# Fitting a minibinder to a bacterial pterin diphosphokinase

The target is 2-amino-4-hydroxy-6-hydroxymethyldihydropteridine diphosphokinase from Xylanibacter caecicola.

Target sequence: MNNIIISLGSNTDQARNIILAVKMIGEMFPFAEFTEALWTEPVGMKSEKFLNCLCHIKSRDDMAAVESNLKYIERCIGRTAENSMKGIIAIDIDILKFNDTRLHTGDWQRDYIQKLIKNISF

Starting binder, 66 residues: MTDEEIKEKLLEKFKEEYGKKLDISERQLYKMISTLSIALSQYFDGESDEEQIEKMLEIIVEVISQ

Predicted structure:
């Protein structure tokens, strides 16, 4: 059983897109546990504010399979390359940690991640 | 309202108005409410408590029903 931490972010129709992601992830990963969501300023782009949260997932799947499932959810919610080029992110779902392996290591210093990671058990 | 009061009221109103009509588990509903209730109260700041709850409920119901 793998323990996975993911981040969710949206800067357009943010509440609707985040809650749709929460629903879909919860259906795919029944023991998923979510933090509260926080409004954050965009980093590295000019855009509307982001709504962000973290999630702890338990899964028997390897990292590649989990990533494939999360990419599927992104597509279902409506993330497109065209909109991303314009700074419009319907949903962005990233693996931050897979078991003891941290990913996106630069992102771990962001204030919202430091704040929310303390609310995740296990 | 406190954060806990918002969560309780949303859960209560959803069950009362939609709980038997929409196919969602109570656990899933609580995850959705708990994740977004605080952020949505900040988003609708300036509206009455009842108006905030109504607008939050509309968003949640829209997602569950489509």

The site combines a helical stretch of the target, from A15 to E27, with the loop residues from P30 to A37 and the strand residues W39, L51 and C53. The binder lays its second helix across this surface, from Q28 to Y43, while V63 on its third helix rests against target R16, I19 and L20.

All the structures and binding effects described here come from prediction, not from laboratory measurement. Each mutant is compared with the reference, the best design up to that point, and its edits are kept only if it ranks higher.

## The third helix

The first mutant, I64V, is predicted to be tolerated, with no gain over the starting design. Both side chains only graze target K23, so the missing methyl group probably has little to do. Binder I38 picks up a contact with target E36, but the reference stays.

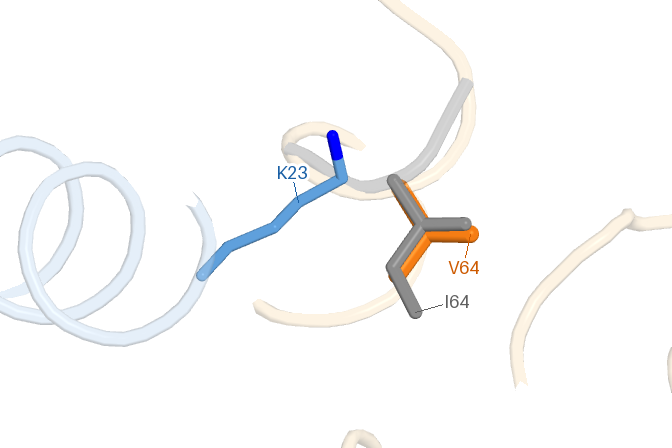
I64V beside target K23, with the old side chain in gray, the new one in orange and target residues in blue. Here and below, any dashes link polar atoms that lie close in one sampled model; the text goes by what most predictions agree on, which may be fewer bonds.

The same shortening at another position, I59V, ranks lower. The isoleucine lightly brushes target R16 and I19, whereas the valine settles against target A15. The extra reach may be useful, though such faint contacts hardly explain the loss.

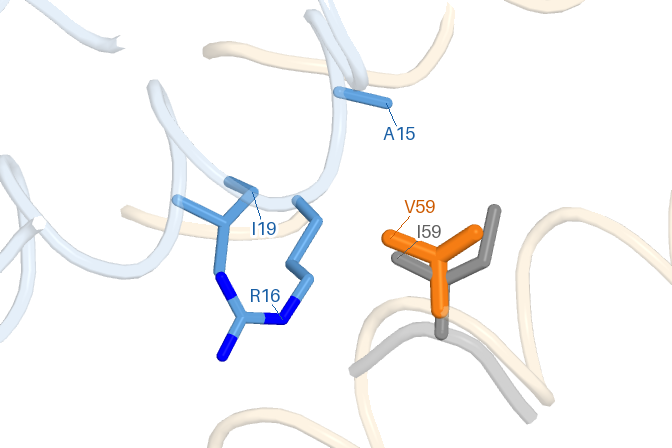
I59V with target A15, R16 and I19.

## Along the second helix

Y43K is computed to be favorable and becomes the reference. Tyrosine and lysine both lie against target W39, so the partner is unchanged. Lysine can lay its methylenes along an indole and bring its charge near the ring, which may suit this spot better than a second aromatic group.

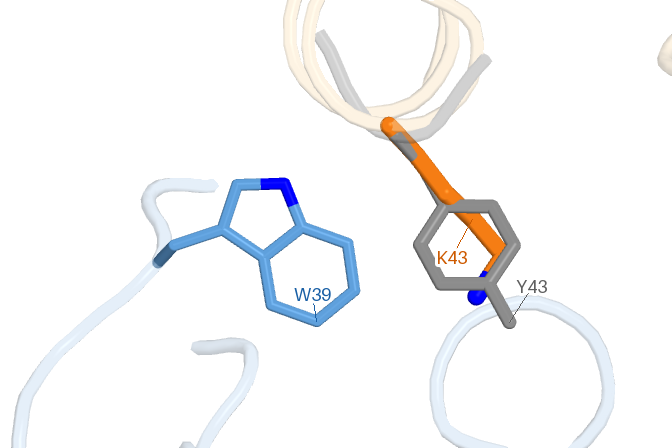
Y43K next to target W39.

K31V is expected to reduce affinity. The lysine hydrogen-bonds to the backbone of target P30 and A32 and leans on target F34. Valine keeps F34 and adds target V22, but its side chain cannot make hydrogen bonds. Binder T35 also loses its backbone bond to target A37. I infer that the new nonpolar contact does not repay the lost polar ones.

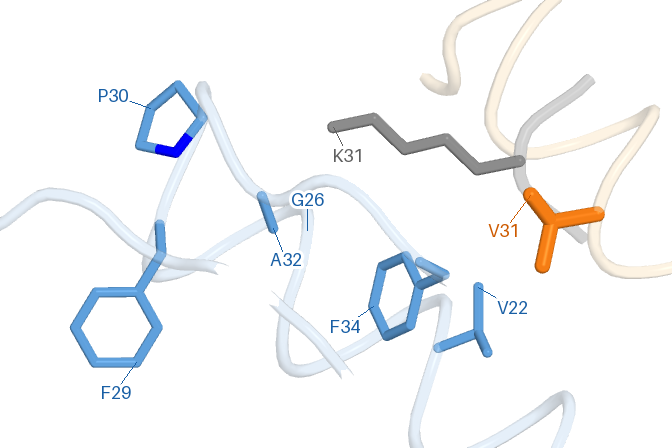
K31V among target V22, G26, F29, P30, A32 and F34.

Combining K31F with T35H ranks far lower, and the binder has no reliable placement. In the reference, T35 fits against target V22 and C53, close enough for its backbone to bond with target A37. A histidine ring could crowd that approach, and phenylalanine lacks the lysine's hydrogen-bonding group, but the two effects cannot be separated.

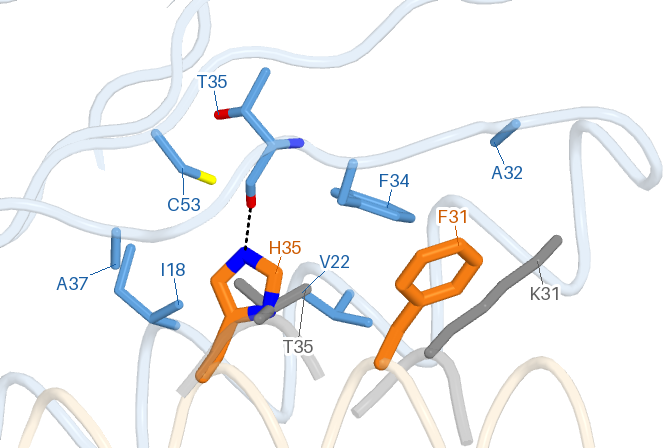
T35H and K31F with target I18, V22, A32, F34, T35, A37 and C53.

L36A together with I64V is predicted to be severely damaging. Leucine covers target A15, I18 and I19, while alanine scarcely reaches I19. Binder A39, I59 and V63 find new contacts, but binder K31 loses its bond to target P30 and binder T35 leaves target V22. Since I64V was neutral in the starting design, the likely cause is the hydrophobic bulk removed at position 36.

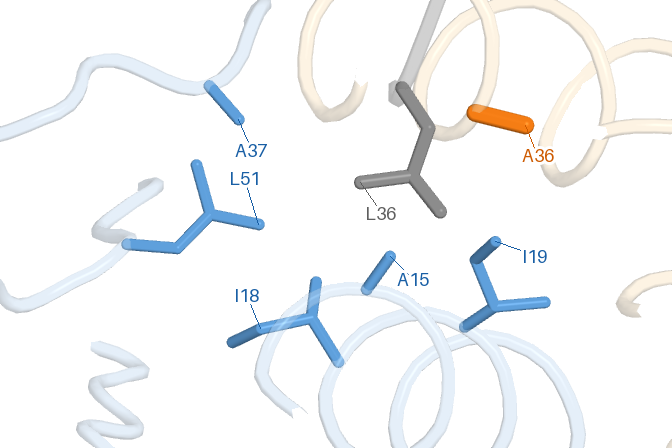
L36A with target A15, I18, I19, A37 and L51.

## Around target A15 and W39

I59V, now in the reference carrying K43, again ranks lower. Here isoleucine sits against target A15 and valine only skims it, while binder Q28 loses touch with target G26. The details differ from the earlier attempt, but both results suggest that the longer side chain fits better.

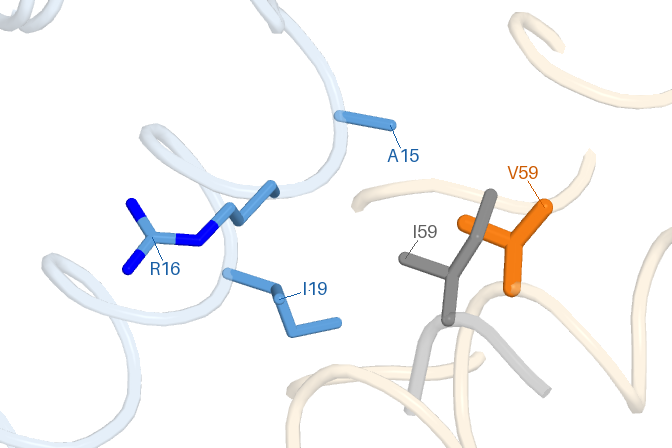
I59V near target A15, R16 and I19.

A39P is predicted to be advantageous and is carried forward. Proline retains alanine's contacts with target A37 and W39, including the backbone hydrogen bond to W39, and extends to target L51. Binder L36 gives up target I18. Proline is usually costly in a helix, but here the ring plausibly compensates by filling nonpolar space beside the strands.

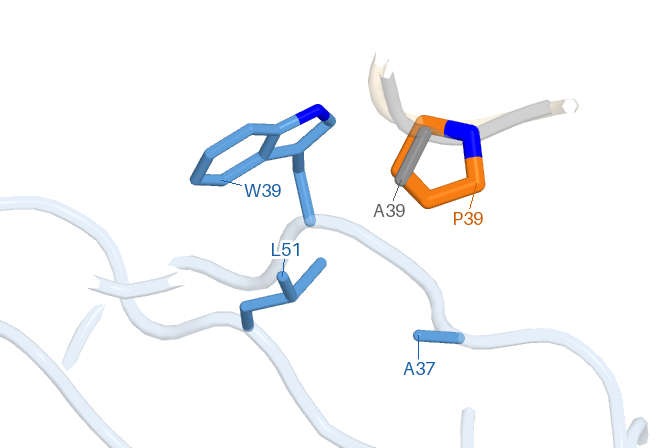
A39P with target A37, W39 and L51.

## The middle of the interface and its rim

The mutant carrying K31E and L36P is computed to be strongly unfavorable. The binder shifts: glutamate finds no stable partner, and proline leaves target A15 and I19 to brush the target loop from F34 to A37. Binder S37 forms a backbone bond with target T35, but the bonds from binder Q28 and T35 to target K23 and A37 disappear. Charge reversal, helix distortion or both could be responsible.

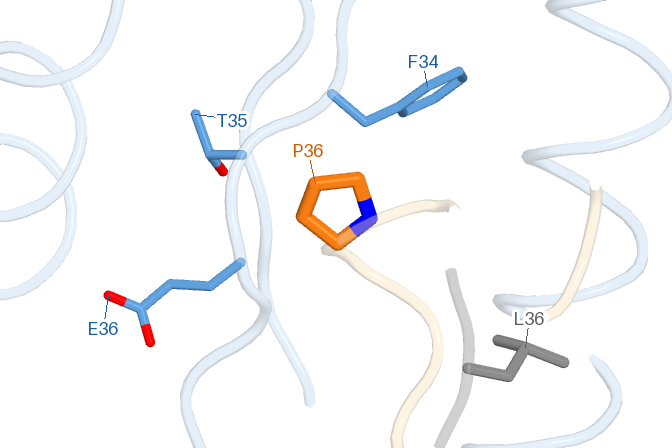
L36P with target F34, T35 and E36, the old binder superimposed on the new pose.

M32L ranks lower. Leucine keeps methionine's contact with target I19 and adds target V22, and binder L36 regains target I18. However, binder T35 loses V22, and binder L36 and I59 both lose target A15. The branched side chain seems to displace its neighbors where flexible methionine accommodates them.

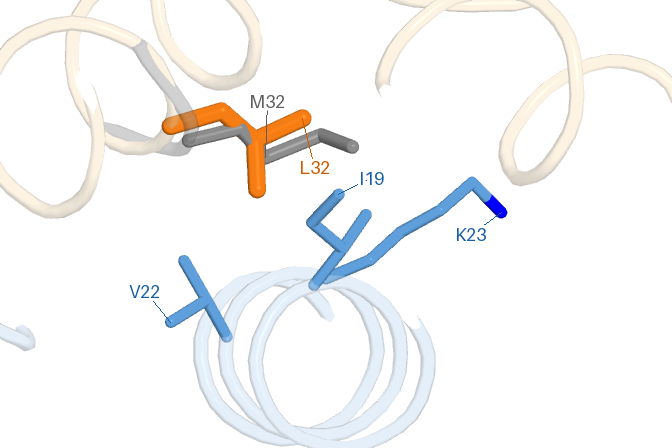
M32L with target I19, V22 and K23.

E62D leaves the ranking essentially unchanged and is not kept. Glutamate makes only glancing contact with target R16, whereas aspartate forms a salt bridge with it. An ion pair at the rim competes with water, which may be why it earns nothing.

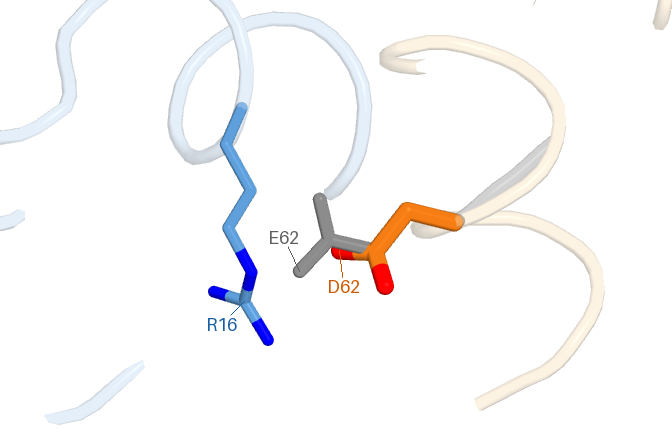
E62D beside target R16.

L36F is expected to reduce affinity sharply. Leucine nestles against target A15 and I19, but with phenylalanine the complex has no dependable pose. There are no new contacts to inspect, so my reading that the rigid ring is too large remains an inference.

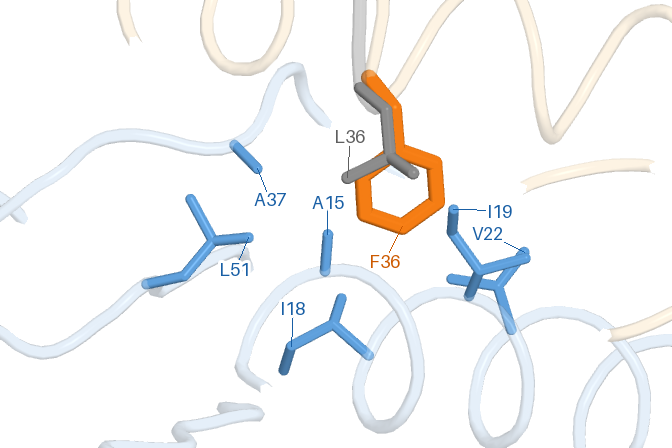
L36F with target A15, I18, I19, V22, A37 and L51.

Pairing K43Y with I59V ranks much lower. Tyrosine still lies on target W39, and valine weakens the contact with target A15. These modest changes do not account for the size of the drop, although the direction agrees with the earlier single edits at both positions.

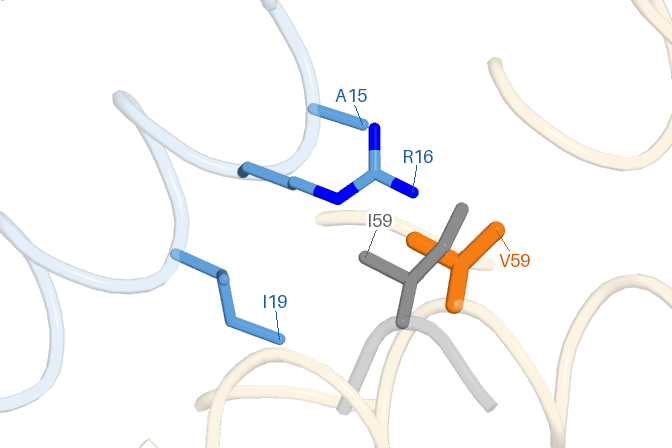
I59V with target A15, R16 and I19.

## Against the target helix

T35V with L36V is expected to enhance affinity, and both edits enter the reference. V35 keeps threonine's contacts with target V22 and C53 and the backbone bond to target A37, and adds target F34. V36 holds target I19 but lets go of target A15, while binder I59 gains target R16. Replacing a hydroxyl with a methyl makes sense in such nonpolar surroundings, but neither edit is tested alone, so the credit belongs to the pair.

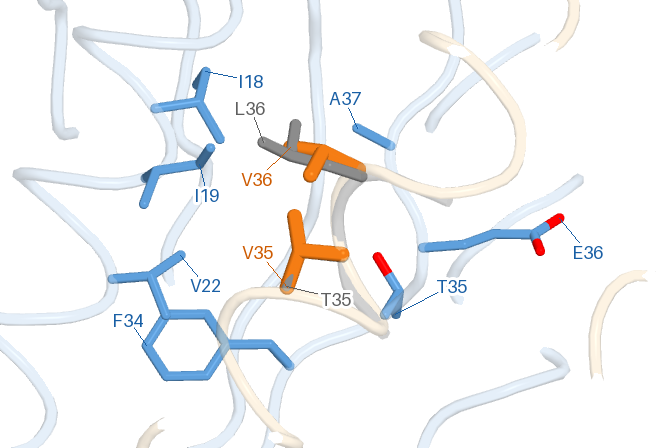
T35V and L36V with target I18, I19, V22, F34, T35, E36 and A37.

V36I is predicted to be tolerated, ranking about level with the reference, so valine stays. Isoleucine touches target A15 as well as I19, but binder V35 loses target C53. The gain and the loss may simply cancel.

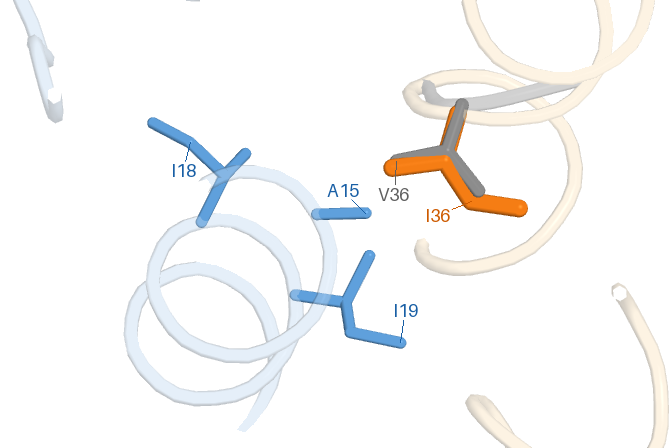
V36I with target A15, I18 and I19.

Q28M ranks higher and is adopted. Glutamine hydrogen-bonds to the backbone of target K23, whereas methionine lies along target K23, G26 and E27. Binder V36 also picks up target A15. Glycine leaves an open patch on a helix, and covering it with a flexible nonpolar chain appears to be worth more than the hydrogen bond.

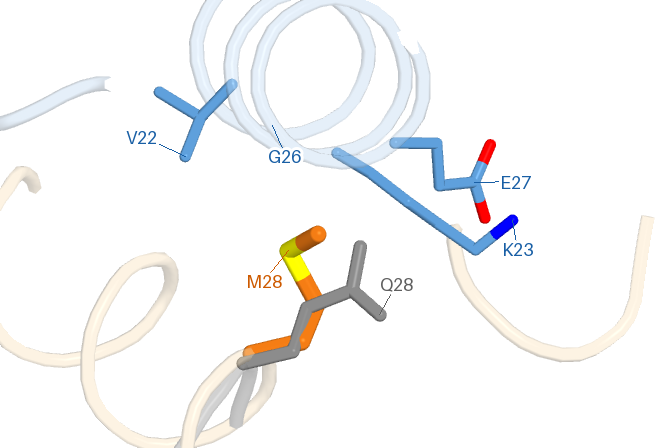
Q28M with target V22, K23, G26 and E27.

## What the target asks of a binder

The best design overall carries Q28M, T35V, L36V, A39P and Y43K. It ranks far higher than the start, and its interface is predicted with confidence.

Final binder: MTDEEIKEKLLEKFKEEYGKKLDISERMLYKMISVVSIPLSQKFDGESDEEQIEKMLEIIVEVISQ

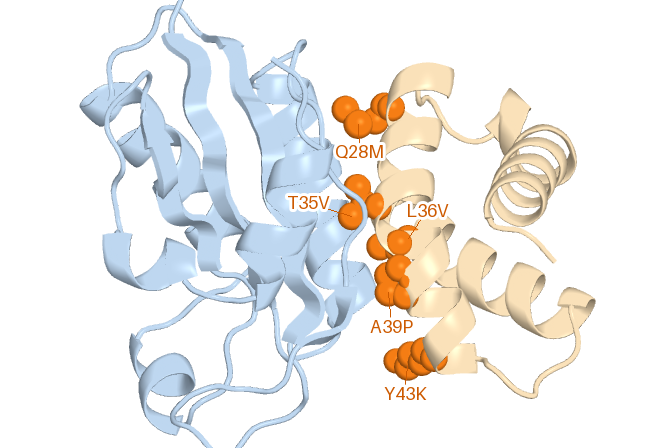
The final complex, with the target in pale blue, the binder in pale orange and side chains that differ from the start as orange spheres.

The predictions favor a closely fitted, mostly nonpolar face on the binder's second helix. Methionine suits position 28, over target K23 to E27, and position 32, on target I19 and K23. At position 35, a small side chain, valine in the best design, meets target V22, F34 and C53 while the backbone bonds to target A37. Position 36 calls for a medium aliphatic residue against target A15 and I19, with valine and isoleucine about equal. Proline at 39 reaches target A37, W39 and L51.

Lysine is favored at position 31, where it bonds to the target's loop backbone, and at 43, against target W39. On the third helix, I59 and the unvaried V63 cover the target surface around A15, R16, I19 and L20, while the edits tried at 62 and 64 make little difference.

The predictions argue against an aromatic ring at 36 and probably alanine there too, and against valine at 31 or 59, leucine at 32 and tyrosine at 43. The pairs K31F with T35H and K31E with L36P are also best avoided. An added contact is expected to help most when the neighboring packing and the backbone bonds to target A37 and W39 survive it.